The starting design is a 93-residue minibinder that lies against its target, a bacterial DUF1801 domain-containing protein, mainly through its second and third helices. The structures and the effects on binding described here are all computed estimates, and none has been measured.

Target sequence: MKAVAVSVDAYITGFPPATQAVLKQLRSVINTTARQAEEKISYGMPAFILHGKNLLYYAGYKNHVALYAIPNVKEFQKDYSKYKTSGKGTIQFPLDKPLPVTLIKRIVKYRIQQLTPKP

Starting design: DEEEDVFEEFTEFPKELQDLIDSEMEDLQEDGDEDTFEELMEMLENFYKEAYRKIMNDPSLSPAERRKMADKLRKYKNSKKEEIEKLKRKKLQ

On binder helix 2, Leu20 rests against target Met45 and Tyr68, Glu24 hydrogen-bonds to target Tyr68 and Gln92, and Asp27 forms a salt bridge with target Lys84. On helix 3, Phe47, Glu50 and Lys54 gather around Tyr43, in a target loop. Every replacement is made in the binder, and each variant is built on and compared with the working design, the best so far.

## Variant 1

Problem: True or false: serine 23 to phenylalanine with aspartate 31 to glutamate raises predicted affinity.

Solution: True. On helix 2, Ser23 only grazes target Thr90, whereas Phe23 spreads across target Lys84, Thr85, Ser86, Thr90 and Gln92. Glu31 brushes target Asn63, where Asp31 has no lasting contact. Burying the ring plausibly helps, though neither replacement is tested alone. Both enter the working design.

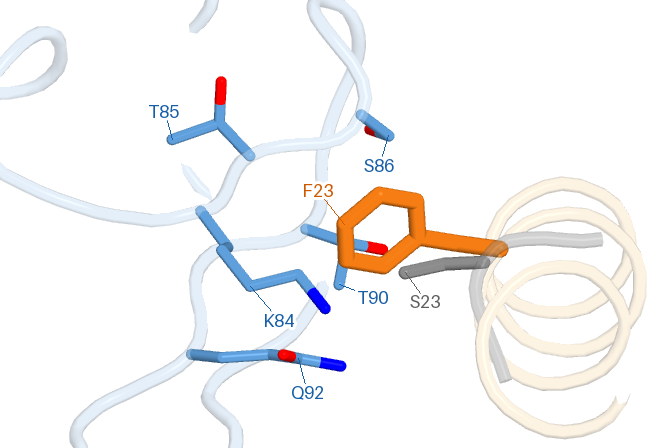
Serine 23 to phenylalanine near target Lys84, Thr90 and Gln92, with the old side chain gray, the new one orange and target residues blue. The close-ups each come from a single predicted structure, whose polar contacts are dashed; only those that persist from model to model count as bonds in the text.

## Variant 2

Problem: With glutamate 24 to lysine, would you expect a stronger or weaker binder?

Solution: Weaker, by prediction. Glu24 now hydrogen-bonds to target His64, Tyr68 and Gln92. Lys24 keeps only the contact with target Tyr61, and binder Asp19 loses its hydrogen bonds too. The site seems to need an acceptor, which lysine's amine cannot be. Glu24 stays.

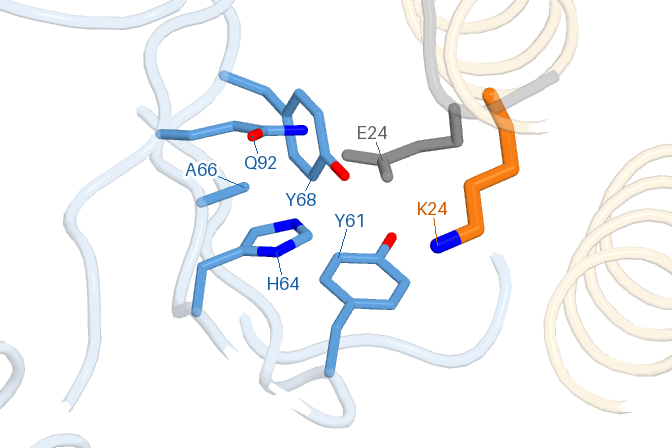
Glutamate 24 to lysine among target Tyr61, His64, Tyr68 and Gln92.

## Variant 3

Problem: In your opinion, does glutamate 24 to tryptophan with aspartate 27 to alanine push affinity up or down?

Solution: Far down, as modelled. The binder cannot be placed reliably. The pair removes both Glu24's hydrogen-bonding carboxylate and Asp27's salt bridge to target Lys84, and a bulky indole may not fit. Neither is kept.

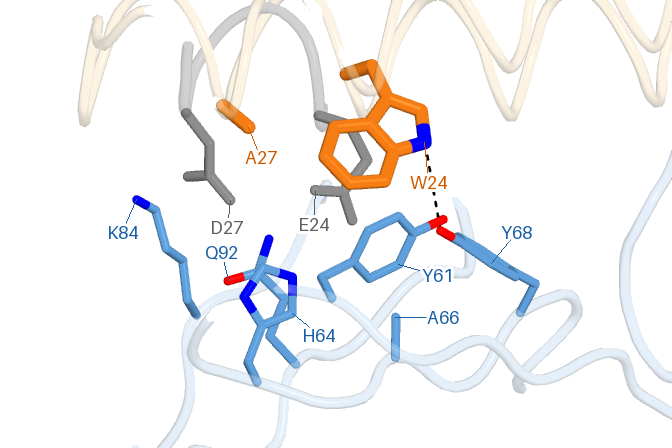
Glutamate 24 to tryptophan and aspartate 27 to alanine near target Tyr68, Lys84 and Gln92.

## Variant 4

Problem: Evaluate asparagine 46 to valine: better binder, worse binder, or equivalent?

Solution: A better binder is predicted. Both side chains, on helix 3, touch target Val4, so the contacts alone do not explain the gain. A hydrophobic neighbor probably suits Val4 better than a polar amide does. Val46 joins the working design.

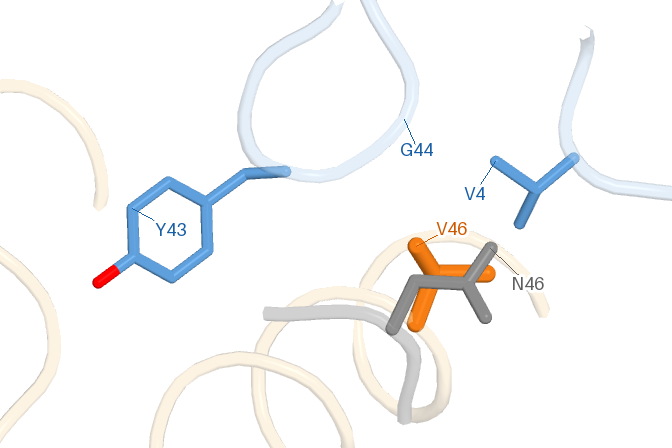
Asparagine 46 to valine beside target Val4, Tyr43 and Gly44.

## Variant 5

Problem: Does threonine 36 to glutamine with glutamate 50 to methionine hold the target more tightly?

Solution: Seemingly not; the predicted grip stays similar. On helix 3, Gln36 meets target Lys62 more fully than threonine does. Met50 still leans on target Tyr43 but lacks glutamate's hydrogen bond to its backbone. The effects may be small or may cancel. Neither is kept.

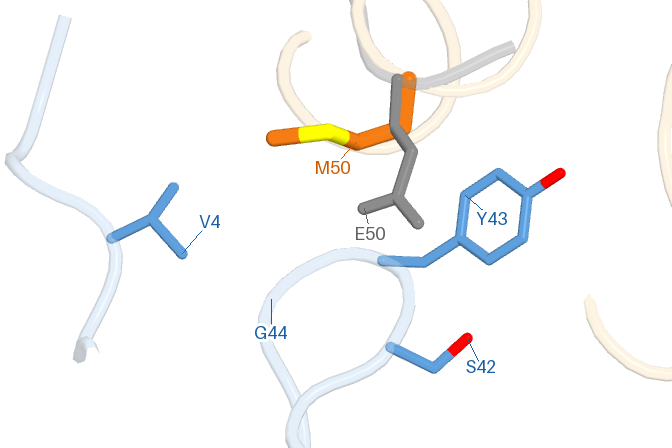
Glutamate 50 to methionine beside target Ser42, Tyr43 and Gly44.

## Variant 6

Problem: True or false: glutamate 16 to lysine with glutamate 50 to proline boosts predicted affinity.

Solution: False; it falls sharply, and no dependable binding mode emerges. In the working design, Glu16 on helix 2 hydrogen-bonds to target Tyr57 and touches target Ala69. Lysine reverses its charge, while proline may kink helix 3 opposite target Tyr43. Either could be responsible, and both are dropped.

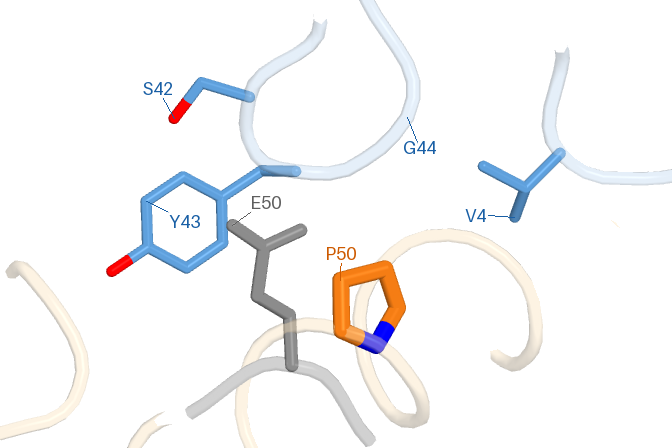
Glutamate 50 to proline beside target Ser42, Tyr43 and Gly44.

## Variant 7

Problem: Would alanine 51 to glutamine give a stronger or weaker binder?

Solution: Neither; predicted binding is comparable. Ala51, on helix 3, hardly reaches target Tyr43. Gln51 hydrogen-bonds to it, as does binder Lys54 in this variant. Such bonds may gain little over bonds to water. Ala51 remains.

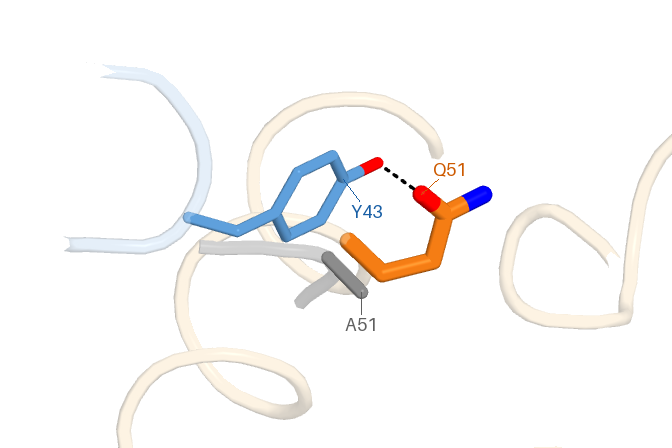
Alanine 51 to glutamine next to target Tyr43.

## Variant 8

Problem: Would you say leucine 20 to alanine moves affinity up or down?

Solution: Neither direction, the prediction suggests. Ala20 retains target Tyr68 but loses target Met45. Elsewhere, binder Glu39 gains contact with target Tyr61, while binder Asp27 loses a hydrogen bond to target Gln92. Leucine's full bulk appears dispensable, but with nothing gained it stays.

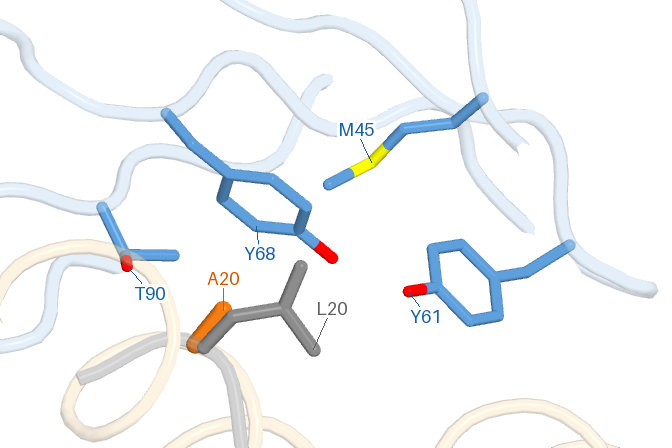
Leucine 20 to alanine near target Met45 and Tyr68.

## Variant 9

Problem: Evaluate phenylalanine 23 to methionine with phenylalanine 47 to isoleucine: better, worse, or equivalent?

Solution: Equivalent, as computed. Met23 covers the same target patch as the ring, suggesting that nonpolar bulk matters more there than aromaticity. Ile47 keeps target Tyr43 but loses target Met45, and binder Lys54 settles against Tyr43. The working design is unchanged.

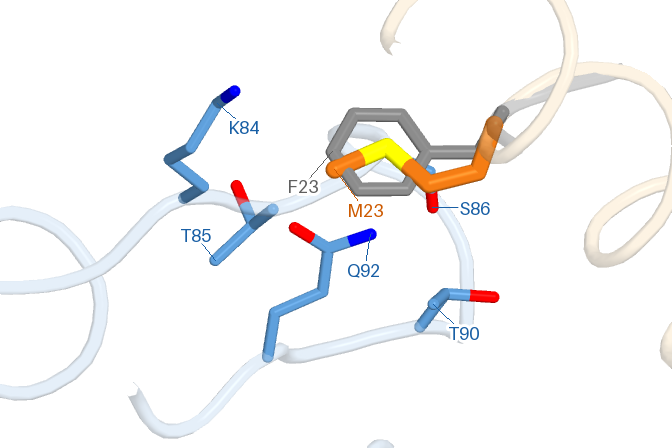
Phenylalanine 23 to methionine over target Lys84, Thr85, Ser86, Thr90 and Gln92.

## Variant 10

Problem: Does phenylalanine 23 to tyrosine with alanine 51 to phenylalanine tighten the hold on the target?

Solution: Seemingly not; the predicted grip loosens greatly. Tyr23 keeps the ring's contacts and adds a hydrogen bond to the backbone of target Thr85, while Phe51 lies against target Tyr43. These added contacts do not explain the loss, though a buried hydroxyl or a crowded ring might. Both are discarded.

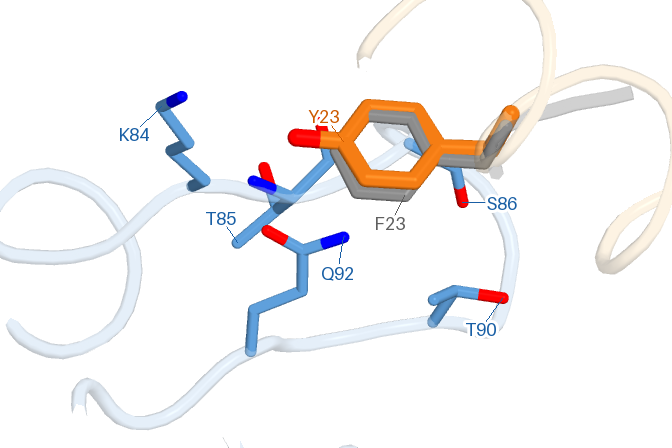
Phenylalanine 23 to tyrosine near target Thr85, Thr90 and Gln92.

## Variant 11

Problem: True or false: glutamate 16 to leucine with lysine 54 to isoleucine improves predicted affinity.

Solution: False; it drops steeply. Leu16 touches target Tyr57 but loses the hydrogen bond and the contact with target Ala69. Ile54 meets target Tyr43 more fully than lysine, yet binder Pro14 leaves Tyr43 and binder Leu17 leaves Tyr57. The start of helix 2 may be slipping, though the replacements are not separated. Neither is kept.

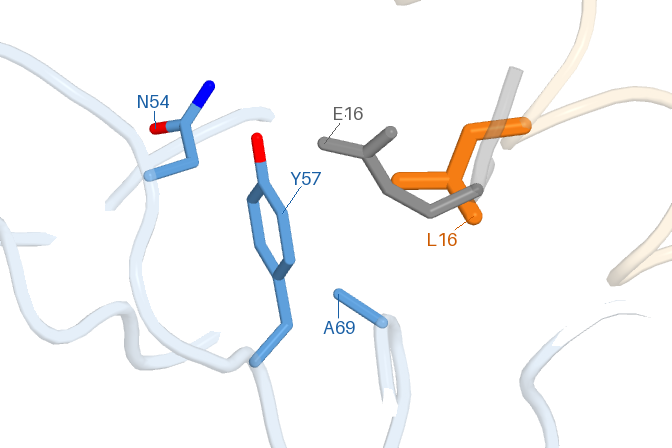
Glutamate 16 to leucine near target Asn54, Tyr57 and Ala69.

## Variant 12

Problem: With phenylalanine 47 to methionine and alanine 51 to glutamine, would you expect stronger or weaker binding?

Solution: Stronger, by prediction. Met47 keeps target Tyr43 and gives up target Met45, while Gln51 and binder Lys54 hydrogen-bond to Tyr43. Binder Asp27 loses its bond to target Gln92. Since Gln51 alone is neutral, the gain presumably comes from Met47 or from the pairing, perhaps because flexible methionine lets the tyrosine settle. Both are carried forward.

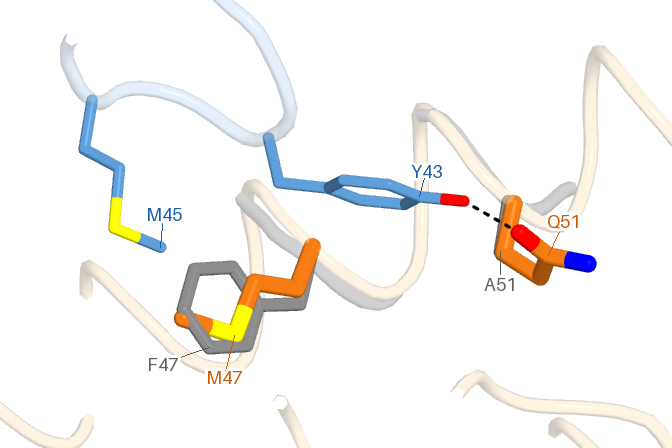
Phenylalanine 47 to methionine and alanine 51 to glutamine near target Tyr43 and Met45.

## Variant 13

Problem: What is your view on lysine 54 to asparagine: affinity up or down?

Solution: Neither, as modelled. Asn54 hydrogen-bonds to target Tyr43 just as lysine does, so the positive charge seems unnecessary. Lys54 stays.

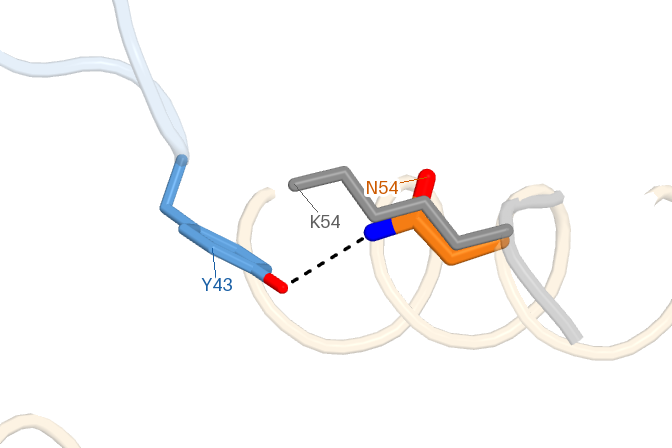
Lysine 54 to asparagine next to target Tyr43.

## Variant 14

Problem: Evaluate leucine 17 to glutamate: better binder, worse binder, or equivalent?

Solution: A much worse binder is predicted, with no trustworthy placement on the target. Leu17, on helix 2, nestles against target Tyr43 and Tyr57. A carboxylate there would probably have to shed water without finding a compensating charge. Leu17 is retained.

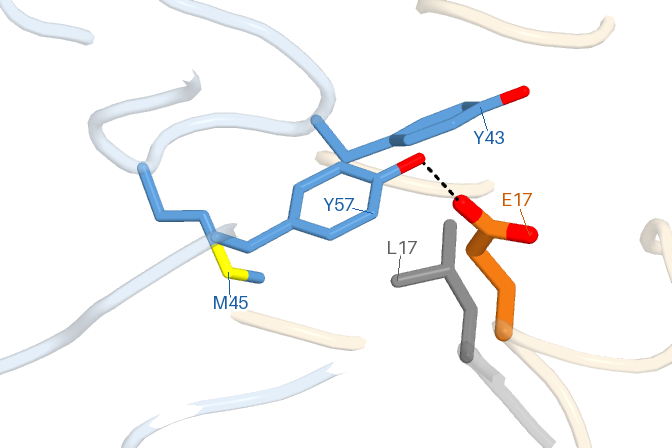
Leucine 17 to glutamate near target Tyr43, Met45 and Tyr57.

## Variant 15

Problem: Does the glutamate 24 to leucine variant grip the target more tightly?

Solution: Seemingly not; its predicted hold is far looser. Leu24 merely skims target Tyr61, His64 and Gln92 and cannot supply glutamate's hydrogen bonds. Other contacts shift, and binder Glu16 loses its bond to target Tyr57. As with lysine, the missing carboxylate is the likely cause. Glu24 stays.

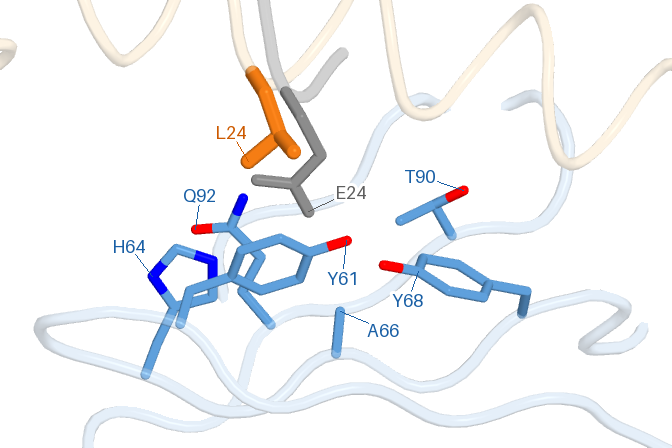
Glutamate 24 to leucine among target Tyr61, His64, Tyr68 and Gln92.

## Variant 16

Problem: True or false: glutamate 16 to lysine with leucine 20 to tyrosine increases predicted affinity.

Solution: False; it plunges, and the binder's position becomes uncertain. Lysine removes the carboxylate that bonds to target Tyr57, and tyrosine brings a large ring to leucine's place beside target Met45 and Tyr68. This variant cannot apportion the loss. Both are dropped.

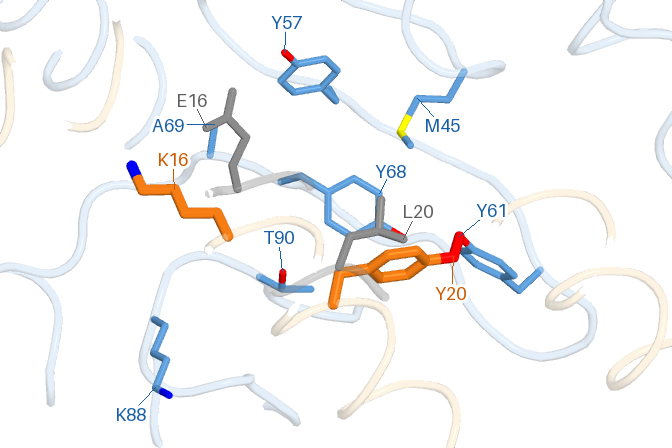
Leucine 20 to tyrosine and glutamate 16 to lysine near target Met45, Tyr57 and Tyr68.

## Variant 17

Problem: Would aspartate 5 to tyrosine make a stronger or weaker binder?

Solution: Neither; the prediction is much as before. Position 5 lies on helix 1, and neither side chain makes lasting contact with the target. Asp5 remains.

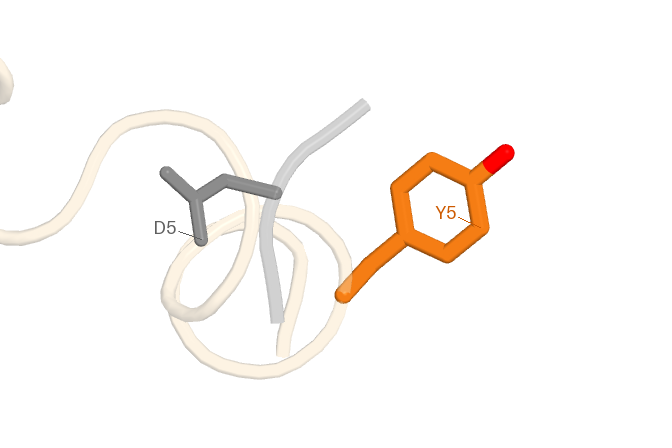
Aspartate 5 to tyrosine, with the old binder laid onto the new pose and no target residue close enough to draw.

## Variant 18

Problem: In your judgment, does aspartate 27 to threonine send affinity up or down?

Solution: Up, as computed. Thr27 trades the salt bridge with target Lys84 for a hydrogen bond to target Gln92. Binder Glu30 takes over the pairing with Lys84, and binder Glu31 bonds to target Asn63. Removing one charge from this acidic stretch may free its neighbors to find partners. Thr27 enters the working design.

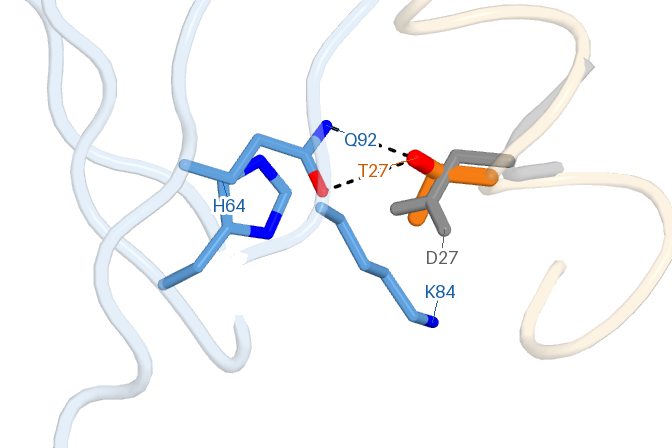
Aspartate 27 to threonine near target His64, Lys84 and Gln92.

## Variant 19

Problem: Evaluate leucine 20 to tyrosine: better binder, worse binder, or equivalent?

Solution: Far worse, by prediction. Tyr20 keeps target Tyr68 and hydrogen-bonds to target Tyr61, but leaves target Met45. Binder Glu24 loses its bond to Tyr68, binder Glu31 its bond to target Asn63, and binder Met43 its contact with Tyr61. Since alanine is tolerated here, crowding is the likely problem. Leu20 stays.

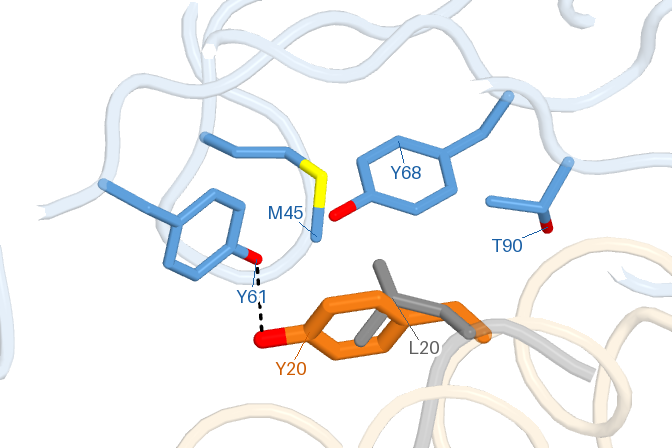
Leucine 20 to tyrosine near target Met45, Tyr61 and Tyr68.

## The overall best design

Variant 18 is the best overall, carrying Phe23, Thr27, Glu31, Val46, Met47 and Gln51. Its interface is modelled with confidence, and it is predicted to bind far better than the starting design.

Final design: DEEEDVFEEFTEFPKELQDLIDFEMETLQEEGDEDTFEELMEMLEVMYKEQYRKIMNDPSLSPAERRKMADKLRKYKNSKKEEIEKLKRKKLQ

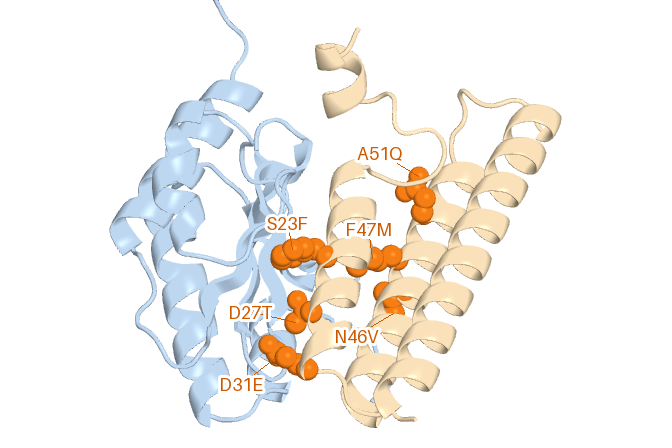
The final complex, with the target pale blue, the binder pale orange and side chains that differ from the start as orange spheres.

## What this target wants

On binder helix 2, the predictions favor glutamate at 24, hydrogen-bonding to target His64, Tyr68 and Gln92, and hydrophobic leucine at 17, against target Tyr43 and Tyr57. Position 20 suits a small or medium nonpolar side chain, and 23 a larger one, such as phenylalanine, over the target patch around Thr90. Threonine is preferred to aspartate at 27, with glutamates at 30 and 31 serving target Lys84 and Asn63. Glu16 looks worth keeping for target Tyr57, although it is never replaced alone.

On helix 3, they favor valine at 46 against target Val4, and methionine at 47 together with glutamine at 51 around target Tyr43. Either lysine or asparagine serves at 54.

The predictions argue against a negative charge at 17, tyrosine at 20, and loss of the carboxylate at 24. Proline at 50, tyrosine at 23 and phenylalanine at 51 are suspect, but only on evidence from paired replacements. An added hydrogen bond is no assurance of better predicted binding, especially when the new side chain displaces bonds its neighbors already make.